Designing an antibody Fv against a DUF1059 domain-containing protein

The target is a DUF1059 domain-containing protein: MSGGMCMVKTFTCRDVGEDCDWKGSHETEEGLMELIFEHAIKVHKENPAEYSPEVMAQIKGAFKEA

The starting Fv, our first baseline, numbered sequentially along each chain: VH: QVQLQESGPGLVKPSETLSLTCTVSGGSIGSGLNLWGWIRQPPGKGLEWIGSIYLWITTTYNPSLKSRVTISVDTSKNQFSLKMNSMTAADTAVYYCARGDPSELEDPLALFSGLFNYWGQGTLVTVSS VL: QSALTQPPSVSGAPGQRVAISCTGSSAFSGPFSKFHWYQQLPRTAPKLLIYGDDKRPSGVPDRFSGSQSGTSASLVITGLQPEDEADYFCQSSEGMFSPIVFGTGTKVTVL

Predicted starting complex, target first:
């Protein structure tokens, strides 16, 4: 069980249409969302506070479990 | 413009459940990524955050209240609600609903530090036998 | 249980400068731990006064200013006026989706 002790949530930038290899992971959806927003601000120069409901649904819909 | 109005009982008996509704007018709850929250203030005391929802992301609660609090949203009625179980005299307070709307802010990311720029007028809830 | 500690009261004469501290633990130092300030006039709802450490919403006079250093914030009122007599609360969070914490509150008295 050394590599699979809990259900980790993952997200890949490419899965939402970005030309970006970044991948985030976290134990919780909230933690993963924070990592995604930090990455989007720093790397993609985006403003997550202005995301539409459709963009938010796309992001959440791209979460996977490892 | 956007207005928030709390409604619900002003008197609740000990051990009973408080139900409050915040009605939003002049704008739609579902029109953007906003923060929707409940904050209370015992008479003569400070502000205590109860819980809030980033619509379409997550709901968070004050850890000291989490076991007895539920916040919900009804976008079709343009309302969000607070349910708090097992009320005691210590829960006597003015209850505020509030909204964080980043759309006209110079720094919209301030929303994610828990910003509330619109507040209802508050409703006093007294817990008494 | 994170806390934001403020002095219970400060006072000043009209025209003077007052400052209100808001002291947090090291947990209030992350990139998403911005400080907001609310003014609460007697028998009214709180009103956003300063957001994002140092930004003024439209309609807030420039005699109100905010600043942040480390895990602490400060609200300064210059040119103190009688209508500034109110309670002031700081507020922050330890992270983007962490619990929201209001400061203990400060009563400003205009002498």
């Amino acid at each position: 069980m050394s590599g699979g002790m809990c259900m980790v949530k993952t997200f890949t930038c490419r899965d939402v249409g970005e030309d970006c290899d970044w991948k985030g992971s976290h134990e919780t959806e909230e933690g993963l969302m924070e990592l995604i927003f930090e990455h989007a601000i720093k790397v993609h120069k985006e403003n997550p506070a202005e995301y539409s409901p459709e963009v938010m649904a796309q992001i959440k819909g791209a979460f996977k479990e490892a | 413009q956007v207005q928030l109005q709390e409604s619900g009982p002003g008197l609740v008996k000990p051990s009973e459940t408080l139900s409050l509704t915040c009605t939003v007018s002049g704008g739609s709850i579902g029109s953007g990524l906003n923060l929707w929250g409940w904050i209370r203030q015992p008479p003569g005391k400070g502000l205590e955050w109860i819980g809030s929802i980033y619509l379409w992301i997550t709901t968070t609660y004050n850890p000291s209240l989490k076991s007895r609090v539920t916040i919900s949203v009804d976008t079709s009625k343009n309302q969000f609600s607070l349910k708090m179980n097992s009320m005691t005299a210590a829960d006597t307070a003015v209850y505020y609903c509030a909204r964080g709307d980043p759309s006209e802010l110079e720094d919209p990311l301030a929303l994610f530090s828990g910003l509330f720029n619109y507040w209802g007028q508050g409703t006093l809830v007294t817990v008494s036998s | 249980q994170s806390a934001l500690t403020q002095p219970p009261s400060v006072s000043g004469a009209p025209g003077q400068r007052v400052a209100i501290s808001c002291t947090g633990s090291s947990a209030f130092s992350g990139p998403f731990s911005k400080f907001h300030w609310y003014q609460q006039l007697p028998r009214t709802a709180p009103k956003l006064l300063i957001y994002g450490d140092d930004k003024r919403p439209s309609g807030v006079p420039d005699r109100f200013s905010g600043s942040q250093s480390g895990t602490s914030a400060s609200l300064v009122i210059t040119g103190l006026q009688p209508e500034d007599e109110a309670d002031y609360f700081c507020q922050s969070s330890e992270g983007m989706f962490s619990p929201i914490v209001f400061g203990t509150g400060t009563k400003v008295t205009v002498l």

Every structure and binding outcome here is computed rather than measured.

Problem. Can you tell me whether VH G30S/S31A/I57L with VL G95S is predicted to bind less or more avidly than the baseline?

Solution. About equally, so the baseline stays. VH Leu57 keeps isoleucine's contact with target Phe37 and its backbone hydrogen bond to target Lys60, while trading target Met56 for Met33. The other changed positions hardly reach the target.

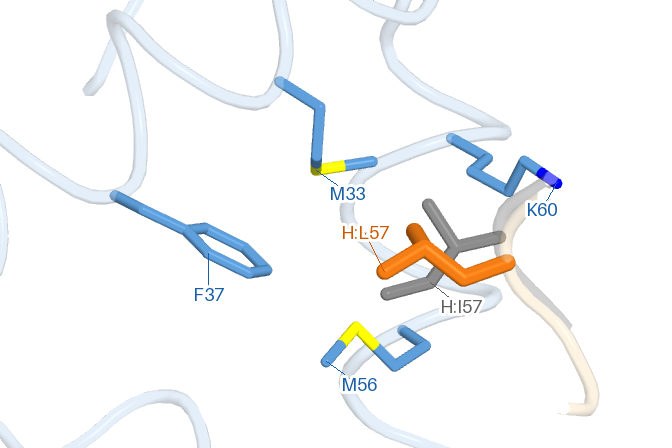
VH I57L, old side chain gray and new orange, with target Met33, Phe37, Met56 and Lys60 in blue. These views use one predicted model apiece and draw its polar contacts as dashes; the discussion ignores those that don't recur across predictions.

Problem. Would VL F32N/M96I disrupt binding?

Solution. Yes, predicted binding suffers. In the baseline, VL Phe32 lies against target Glu34, Glu38 and Ile41, and VL Met96 against target Glu34 and Phe37. The variant cannot be placed reliably, so losing the ring's coverage of this helix is only a possible cause.

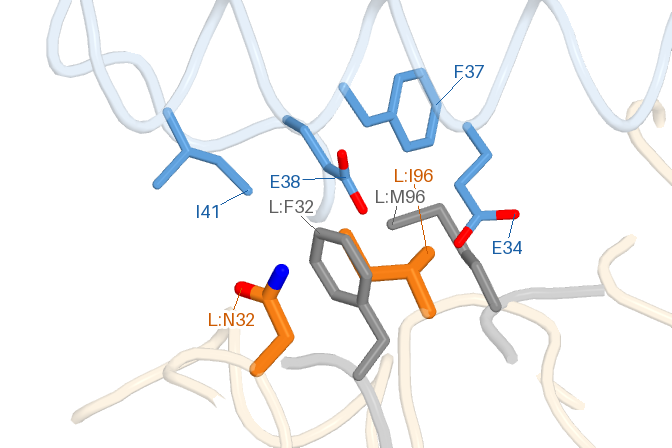
VL F32N/M96I with target Glu34, Phe37, Glu38 and Ile41.

Problem. Is VH I57F/A110S/F112L with VL P57L a stronger or weaker predicted binder than the baseline?

Solution. Neither, about on par, and we set it aside. VH Phe57 gives up target Phe37 but reaches Glu29, Glu30 and Met33, while VH Leu112 loses target Pro48. Backbone hydrogen bonds to target Lys60 also disappear, so gains and losses may cancel.

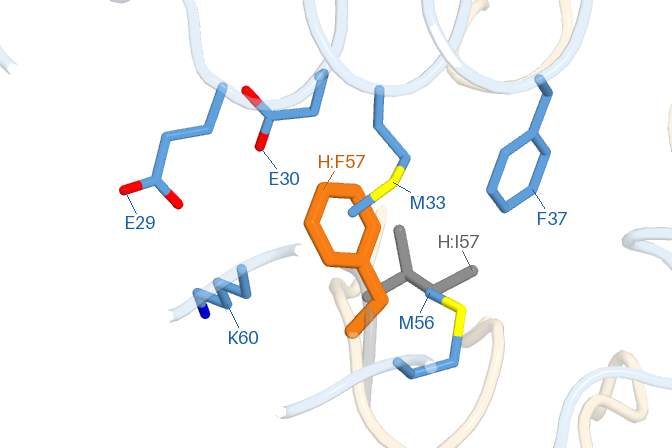
VH I57F with target Glu29, Glu30, Met33, Phe37, Met56 and Lys60.

Problem. Does VL F32Y/G95N bind less or more avidly than the baseline?

Solution. Far less avidly, by prediction. Tyrosine adds a hydroxyl to the ring lying on the target helix, and asparagine adds bulk where VL Gly95 grazes target Glu34. With no dependable pose, we cannot tell which matters.

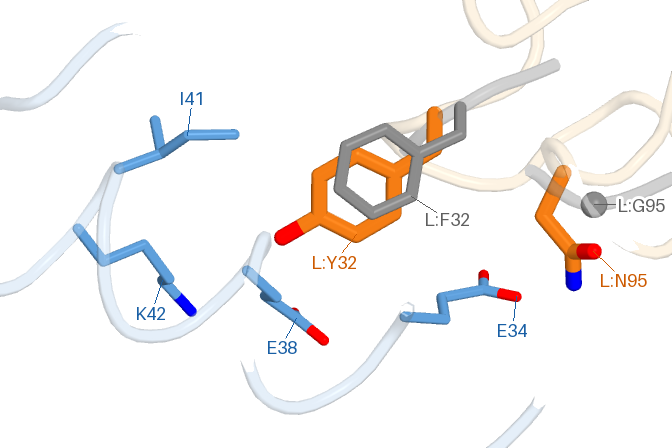
VL F32Y/G95N, overlaid on the baseline's pose, with target Glu34, Glu38, Ile41 and Lys42.

Problem. Would VH G32S/L109F disrupt binding?

Solution. Yes, modelled binding weakens, and the pose is uncertain. VH Gly32 has no lasting contact, whereas VH Leu109 rests on target Ile41, where a rigid ring may fit less well.

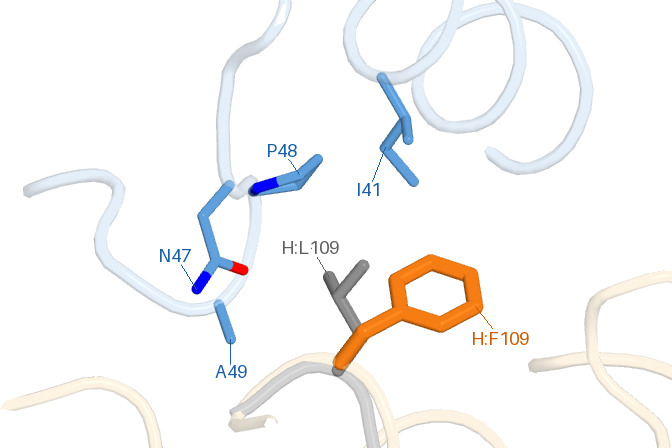
VH L109F with target Ile41, Asn47, Pro48 and Ala49.

Problem. Is VH L33F/W56Y/F112S with VL F32Y a stronger or weaker predicted binder?

Solution. Much weaker, with no trustworthy pose. Every change alters a contact residue. Serine probably cannot replace VH Phe112 against nonpolar target Phe37, Pro48 and Ala49, but the other changes may share the blame.

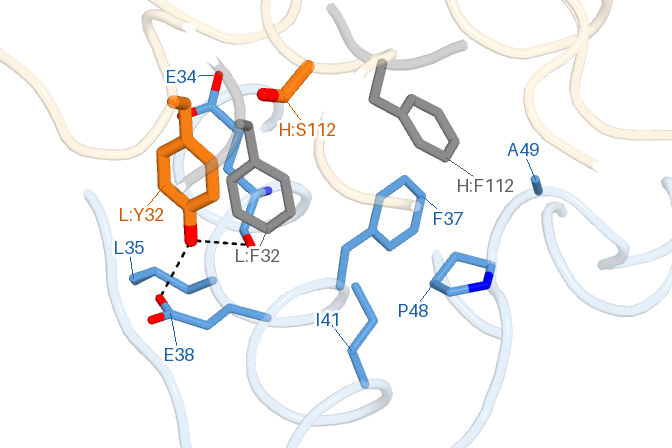
VL F32Y and VH F112S with target Glu34, Phe37, Glu38, Ile41, Pro48 and Ala49.

Problem. Would you expect VH L33Y with VL F32D to bind less or more avidly?

Solution. Far less avidly in the prediction, which settles on no clear pose. VH Leu33 touches target Ala49, and tyrosine may crowd that spot. Aspartate replaces the VL ring beside target Glu34 and Glu38, whose negative charges may repel it.

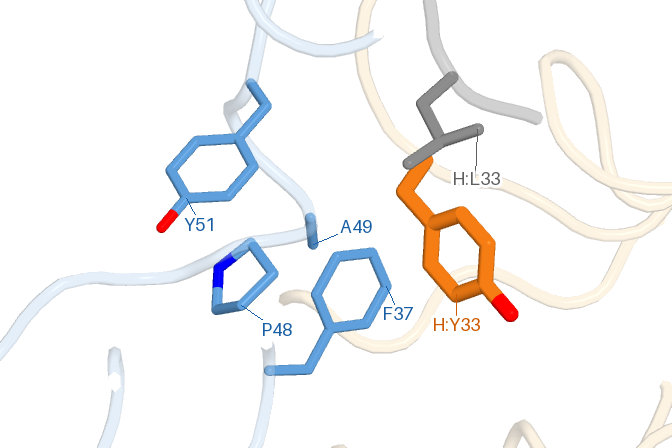
VH L33Y with target Phe37, Pro48, Ala49 and Tyr51.

Problem. Would VH T58Y with VL M96H disrupt binding?

Solution. Yes, predicted binding falls. The changes remove VH Thr58, which hydrogen-bonds to target Glu30, and the flexible VL Met96 beside target Phe37. Rings may be poor substitutes, though the new contacts cannot be read with confidence.

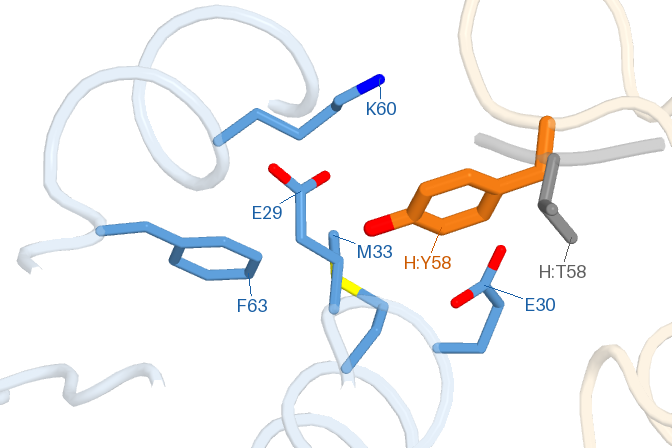
VH T58Y with target Glu29, Glu30, Met33, Lys60 and Phe63.

Problem. Is VH G32S/L111M a stronger or weaker predicted binder?

Solution. Stronger, and it becomes the baseline. Both new residues merely brush target Ala49, as VH Leu111 already does, which explains little. The benefit may be indirect, since VH Leu33 now meets target Phe37 and VH Pro108 meets target Ile41.

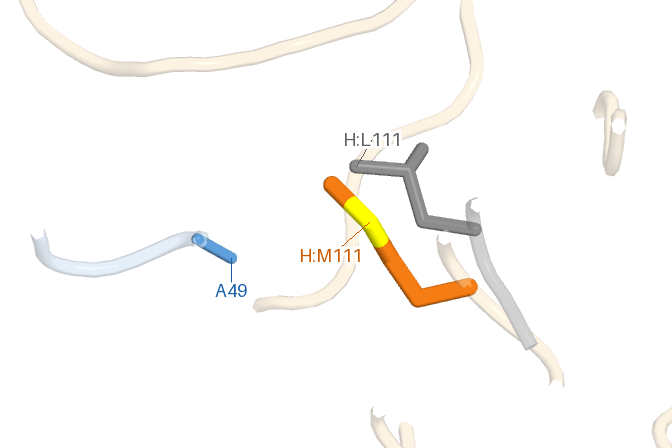
VH L111M with target Ala49, the parent overlaid on the variant's pose.

Problem. Can you tell me whether VH F112L with VL F32R binds less or more avidly than this baseline?

Solution. More avidly, by prediction, and we carry both forward. VL Arg32 exchanges the ring's broad contact for salt bridges to target Glu34 and Glu38, a plausible match for this acidic patch. VH Leu112 leaves phenylalanine's nonpolar partners for target Glu38, while VH Leu33 gains a backbone-to-backbone hydrogen bond with target Ala49. Neither change can take sole credit.

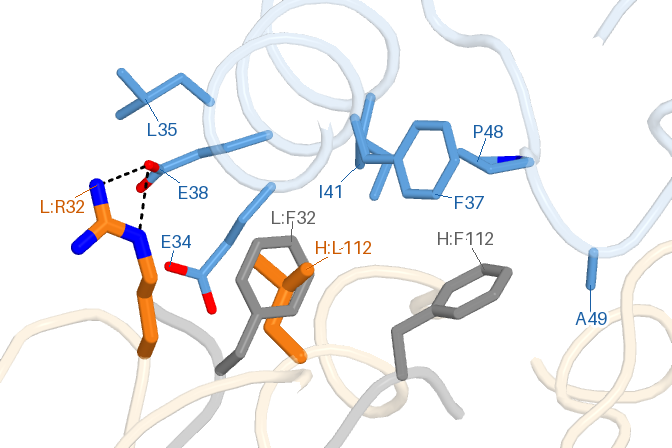
VL F32R and VH F112L with target Glu34, Phe37, Glu38, Ile41, Pro48 and Ala49.

Problem. Would VH S31R/L33I/L112F with VL F97G disrupt binding?

Solution. Yes, computed binding declines. VH Ile33 still touches target Phe37 but lacks leucine's backbone hydrogen bonds to target Ala49 and Tyr51. VL Gly97 has no ring to lay against target Glu30 and Glu34. These losses seem to outweigh the return of VH Phe112 to target Phe37.

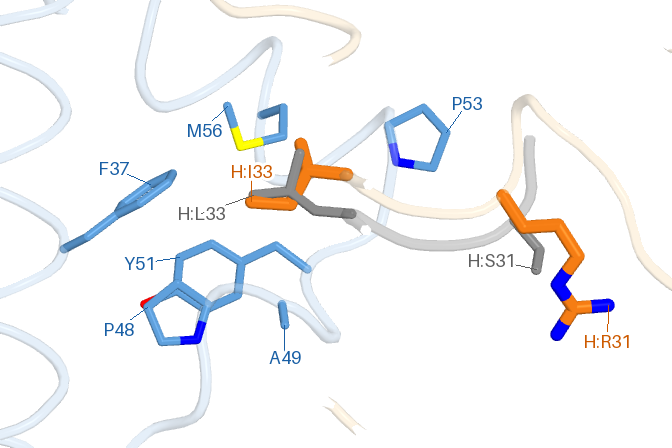
VH S31R/L33I with target Phe37, Ala49, Tyr51, Pro53 and Met56.

Problem. Is VH L33W/L112I a stronger or weaker predicted binder?

Solution. Much weaker. VH Trp33 spreads onto target Tyr51 and Met56 and hydrogen-bonds to the target's Pro48 backbone, yet loses the backbone pairing with target Ala49 and Tyr51. VH Ile112 also lets go of target Glu38. The added surface apparently fails to compensate.

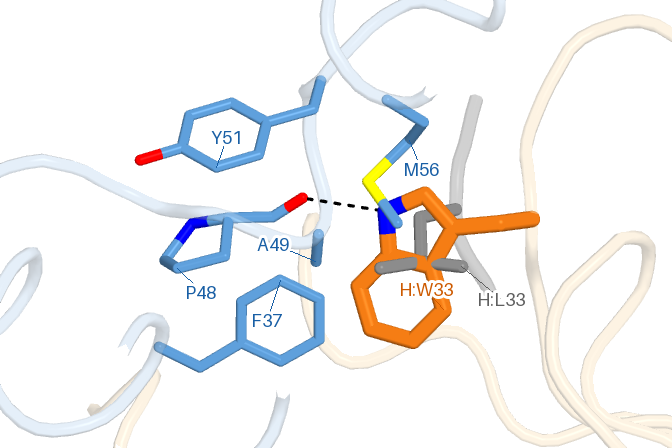
VH L33W with target Phe37, Pro48, Ala49, Tyr51 and Met56.

Problem. Does VH L33F/I57G/S103T/L109R bind less or more avidly than the baseline?

Solution. Far less avidly in the model, and its placement is unreliable. Glycine removes the side chain resting on target Phe37 and Met56, while arginine brings positive charge where VH Leu109 meets target Ile41 and Lys42. Either could hurt, as could replacing VH Leu33.

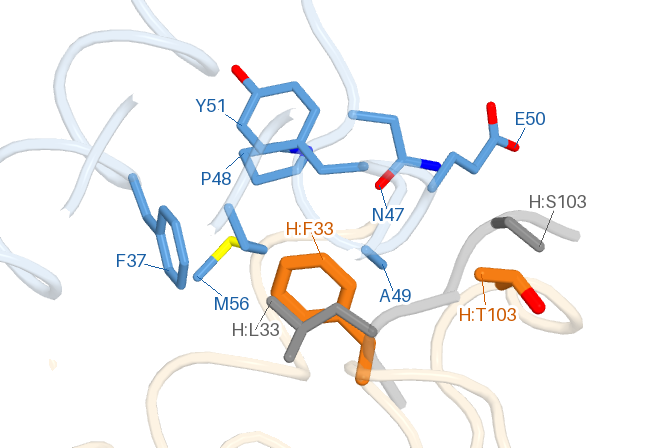
VH L33F/S103T with target Phe37, Pro48, Ala49, Glu50 and Tyr51.

Problem. Would VH N34S/I57F/P102Y with VL R32F disrupt binding?

Solution. No, it enhances predicted binding and becomes the baseline. VH Phe57 leaves target Phe37 and spans target Glu29, Glu30, Met33, Met56 and Lys60. VL Phe32 surrenders the salt bridges but again covers target Glu34, Phe37, Glu38 and Ile41. VH Tyr102 keeps proline's contact with target Ala49, and VH Ser34 makes no lasting contact. Broader aromatic packing may help, but VH I57F also appears in an earlier tie, so credit belongs to the combination.

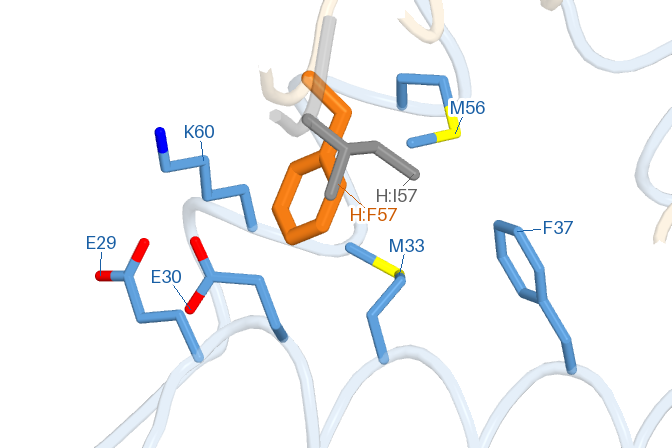
VH I57F with target Glu29, Glu30, Met33, Phe37, Met56 and Lys60.

Problem. Is VH Y102T with VL F97Y a stronger or weaker predicted binder?

Solution. Much weaker. VH Thr102 trades contact with target Ala49 for a hydrogen bond to target Glu50, and VL Tyr97 keeps phenylalanine's partners. That hardly explains the size of the drop, which may reflect VH Phe57 slipping from target Glu29, Glu30 and Lys60.

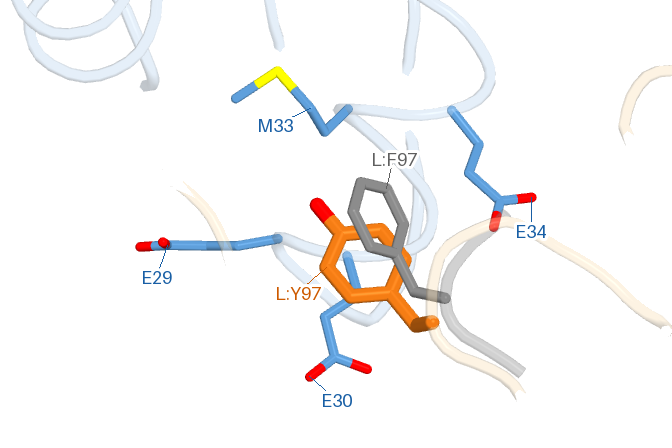
VL F97Y with target Glu29, Glu30, Met33 and Glu34.

Problem. Would you expect VH W56Y with VL P31L/F32D/G95N to bind less or more avidly?

Solution. Far less avidly, as modelled. VL Asp32 forms a salt bridge with target Lys42, but loses the ring's packing and sits near the like-charged target Glu38, probably a poor exchange. VL Leu31 also loses proline's contact with that glutamate, while VH Tyr56 stays on target Pro53.

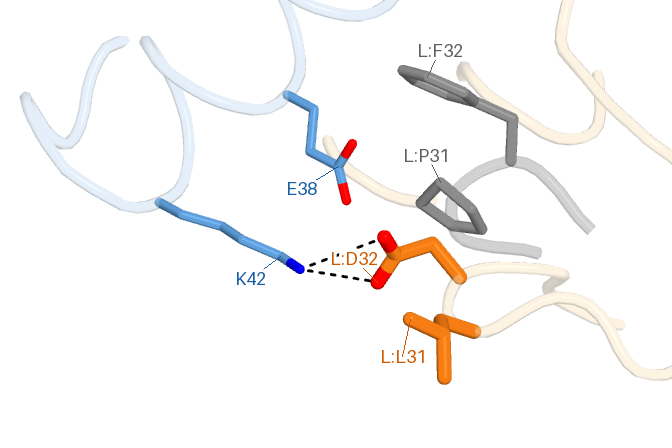
VL P31L/F32D with target Glu38 and Lys42, the parent overlaid on the variant's pose.

Problem. Would VH S32G/L55P/P108L/M111F disrupt binding?

Solution. Yes, predicted binding drops sharply, leaving no credible pose. In the baseline, VH Ser32 meets target Glu50, VH Pro108 meets target Ile41 and Asn47, and VH Met111 meets target Ala49. Besides disturbing these contacts, adding one proline and removing another could reshape the binding loops.

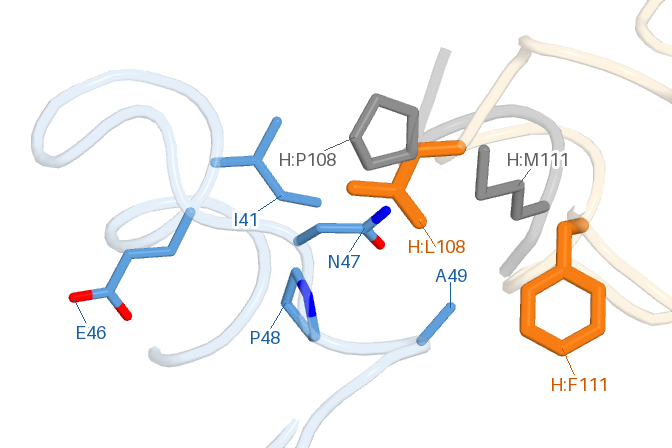
VH P108L/M111F with target Ile41, Glu46, Asn47, Pro48 and Ala49.

Problem. Is VH F57P/Y102G a stronger or weaker predicted binder?

Solution. Much weaker. VH Pro57 holds none of phenylalanine's contacts, and VH Gly102 leaves target Ala49 and only skims target Asn47. VH Trp56 shifts from target Pro53 to Phe37 and Met56, apparently without making up for the missing aromatic rings.

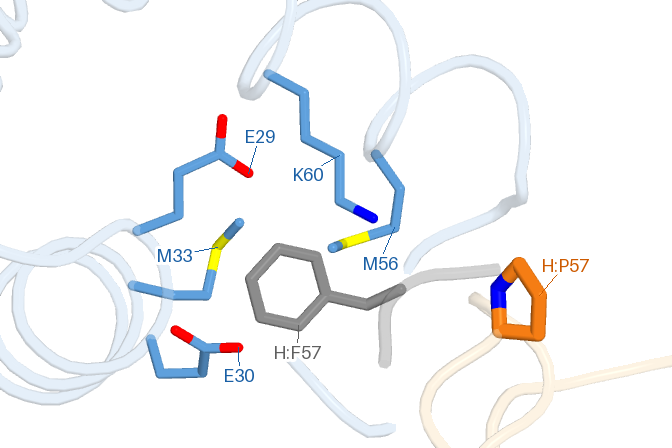
VH F57P with target Glu29, Glu30, Met33, Met56 and Lys60.

The best design overall carries VH G32S/N34S/I57F/P102Y/L111M/F112L, with VL back at its starting sequence: VH: QVQLQESGPGLVKPSETLSLTCTVSGGSIGSSLSLWGWIRQPPGKGLEWIGSIYLWFTTTYNPSLKSRVTISVDTSKNQFSLKMNSMTAADTAVYYCARGDYSELEDPLAMLSGLFNYWGQGTLVTVSS VL: QSALTQPPSVSGAPGQRVAISCTGSSAFSGPFSKFHWYQQLPRTAPKLLIYGDDKRPSGVPDRFSGSQSGTSASLVITGLQPEDEADYFCQSSEGMFSPIVFGTGTKVTVL

It is predicted to bind far better than the start, although confidence in its interface is only moderate.

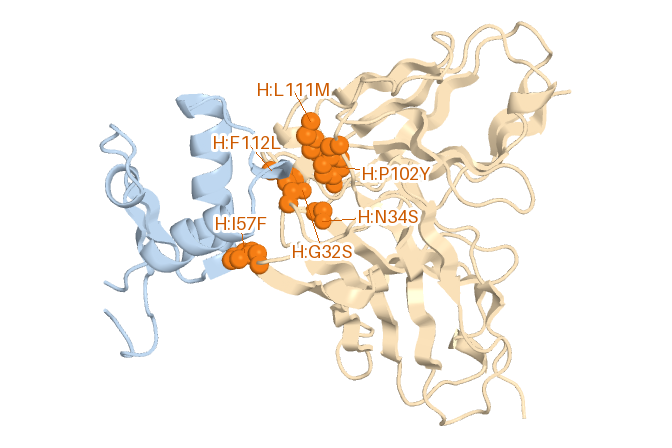
The final complex, target pale blue and binder pale orange, with side chains that differ from the start as orange spheres.

What, then, does this target want? Because every variant combines changes, preferences at single positions remain inferences. Along the target helix from Glu29 to Ile41, the predictions favor broad nonpolar side chains despite the many glutamates, whose carbon stems also offer packing surface. VH Phe57 and VL Phe97 cover the area around target Glu30 and Met33, with VH Thr58 supplying a hydrogen bond, while VL Phe32 and Met96 cover target Glu34 and Phe37. Isoleucine or leucine can also serve at VH 57, and arginine is a workable alternative at VL 32.

At the target loop around Ala49, the predictions favor leucine at VH 33, with its backbone bonded to target Tyr51. It is supported by the largely nonpolar VH Tyr102, Pro108, Met111 and Leu112, with VH Trp56 on target Pro53 and VH Leu109 on target Ile41.

The predictions disfavor variants that put aspartate, asparagine or even tyrosine at VL 32, or an aromatic ring or isoleucine at VH 33. They likewise disfavor those that strip away packing surface, with glycine or proline at VH 57, glycine or threonine at VH 102, serine at VH 112, or glycine at VL 97.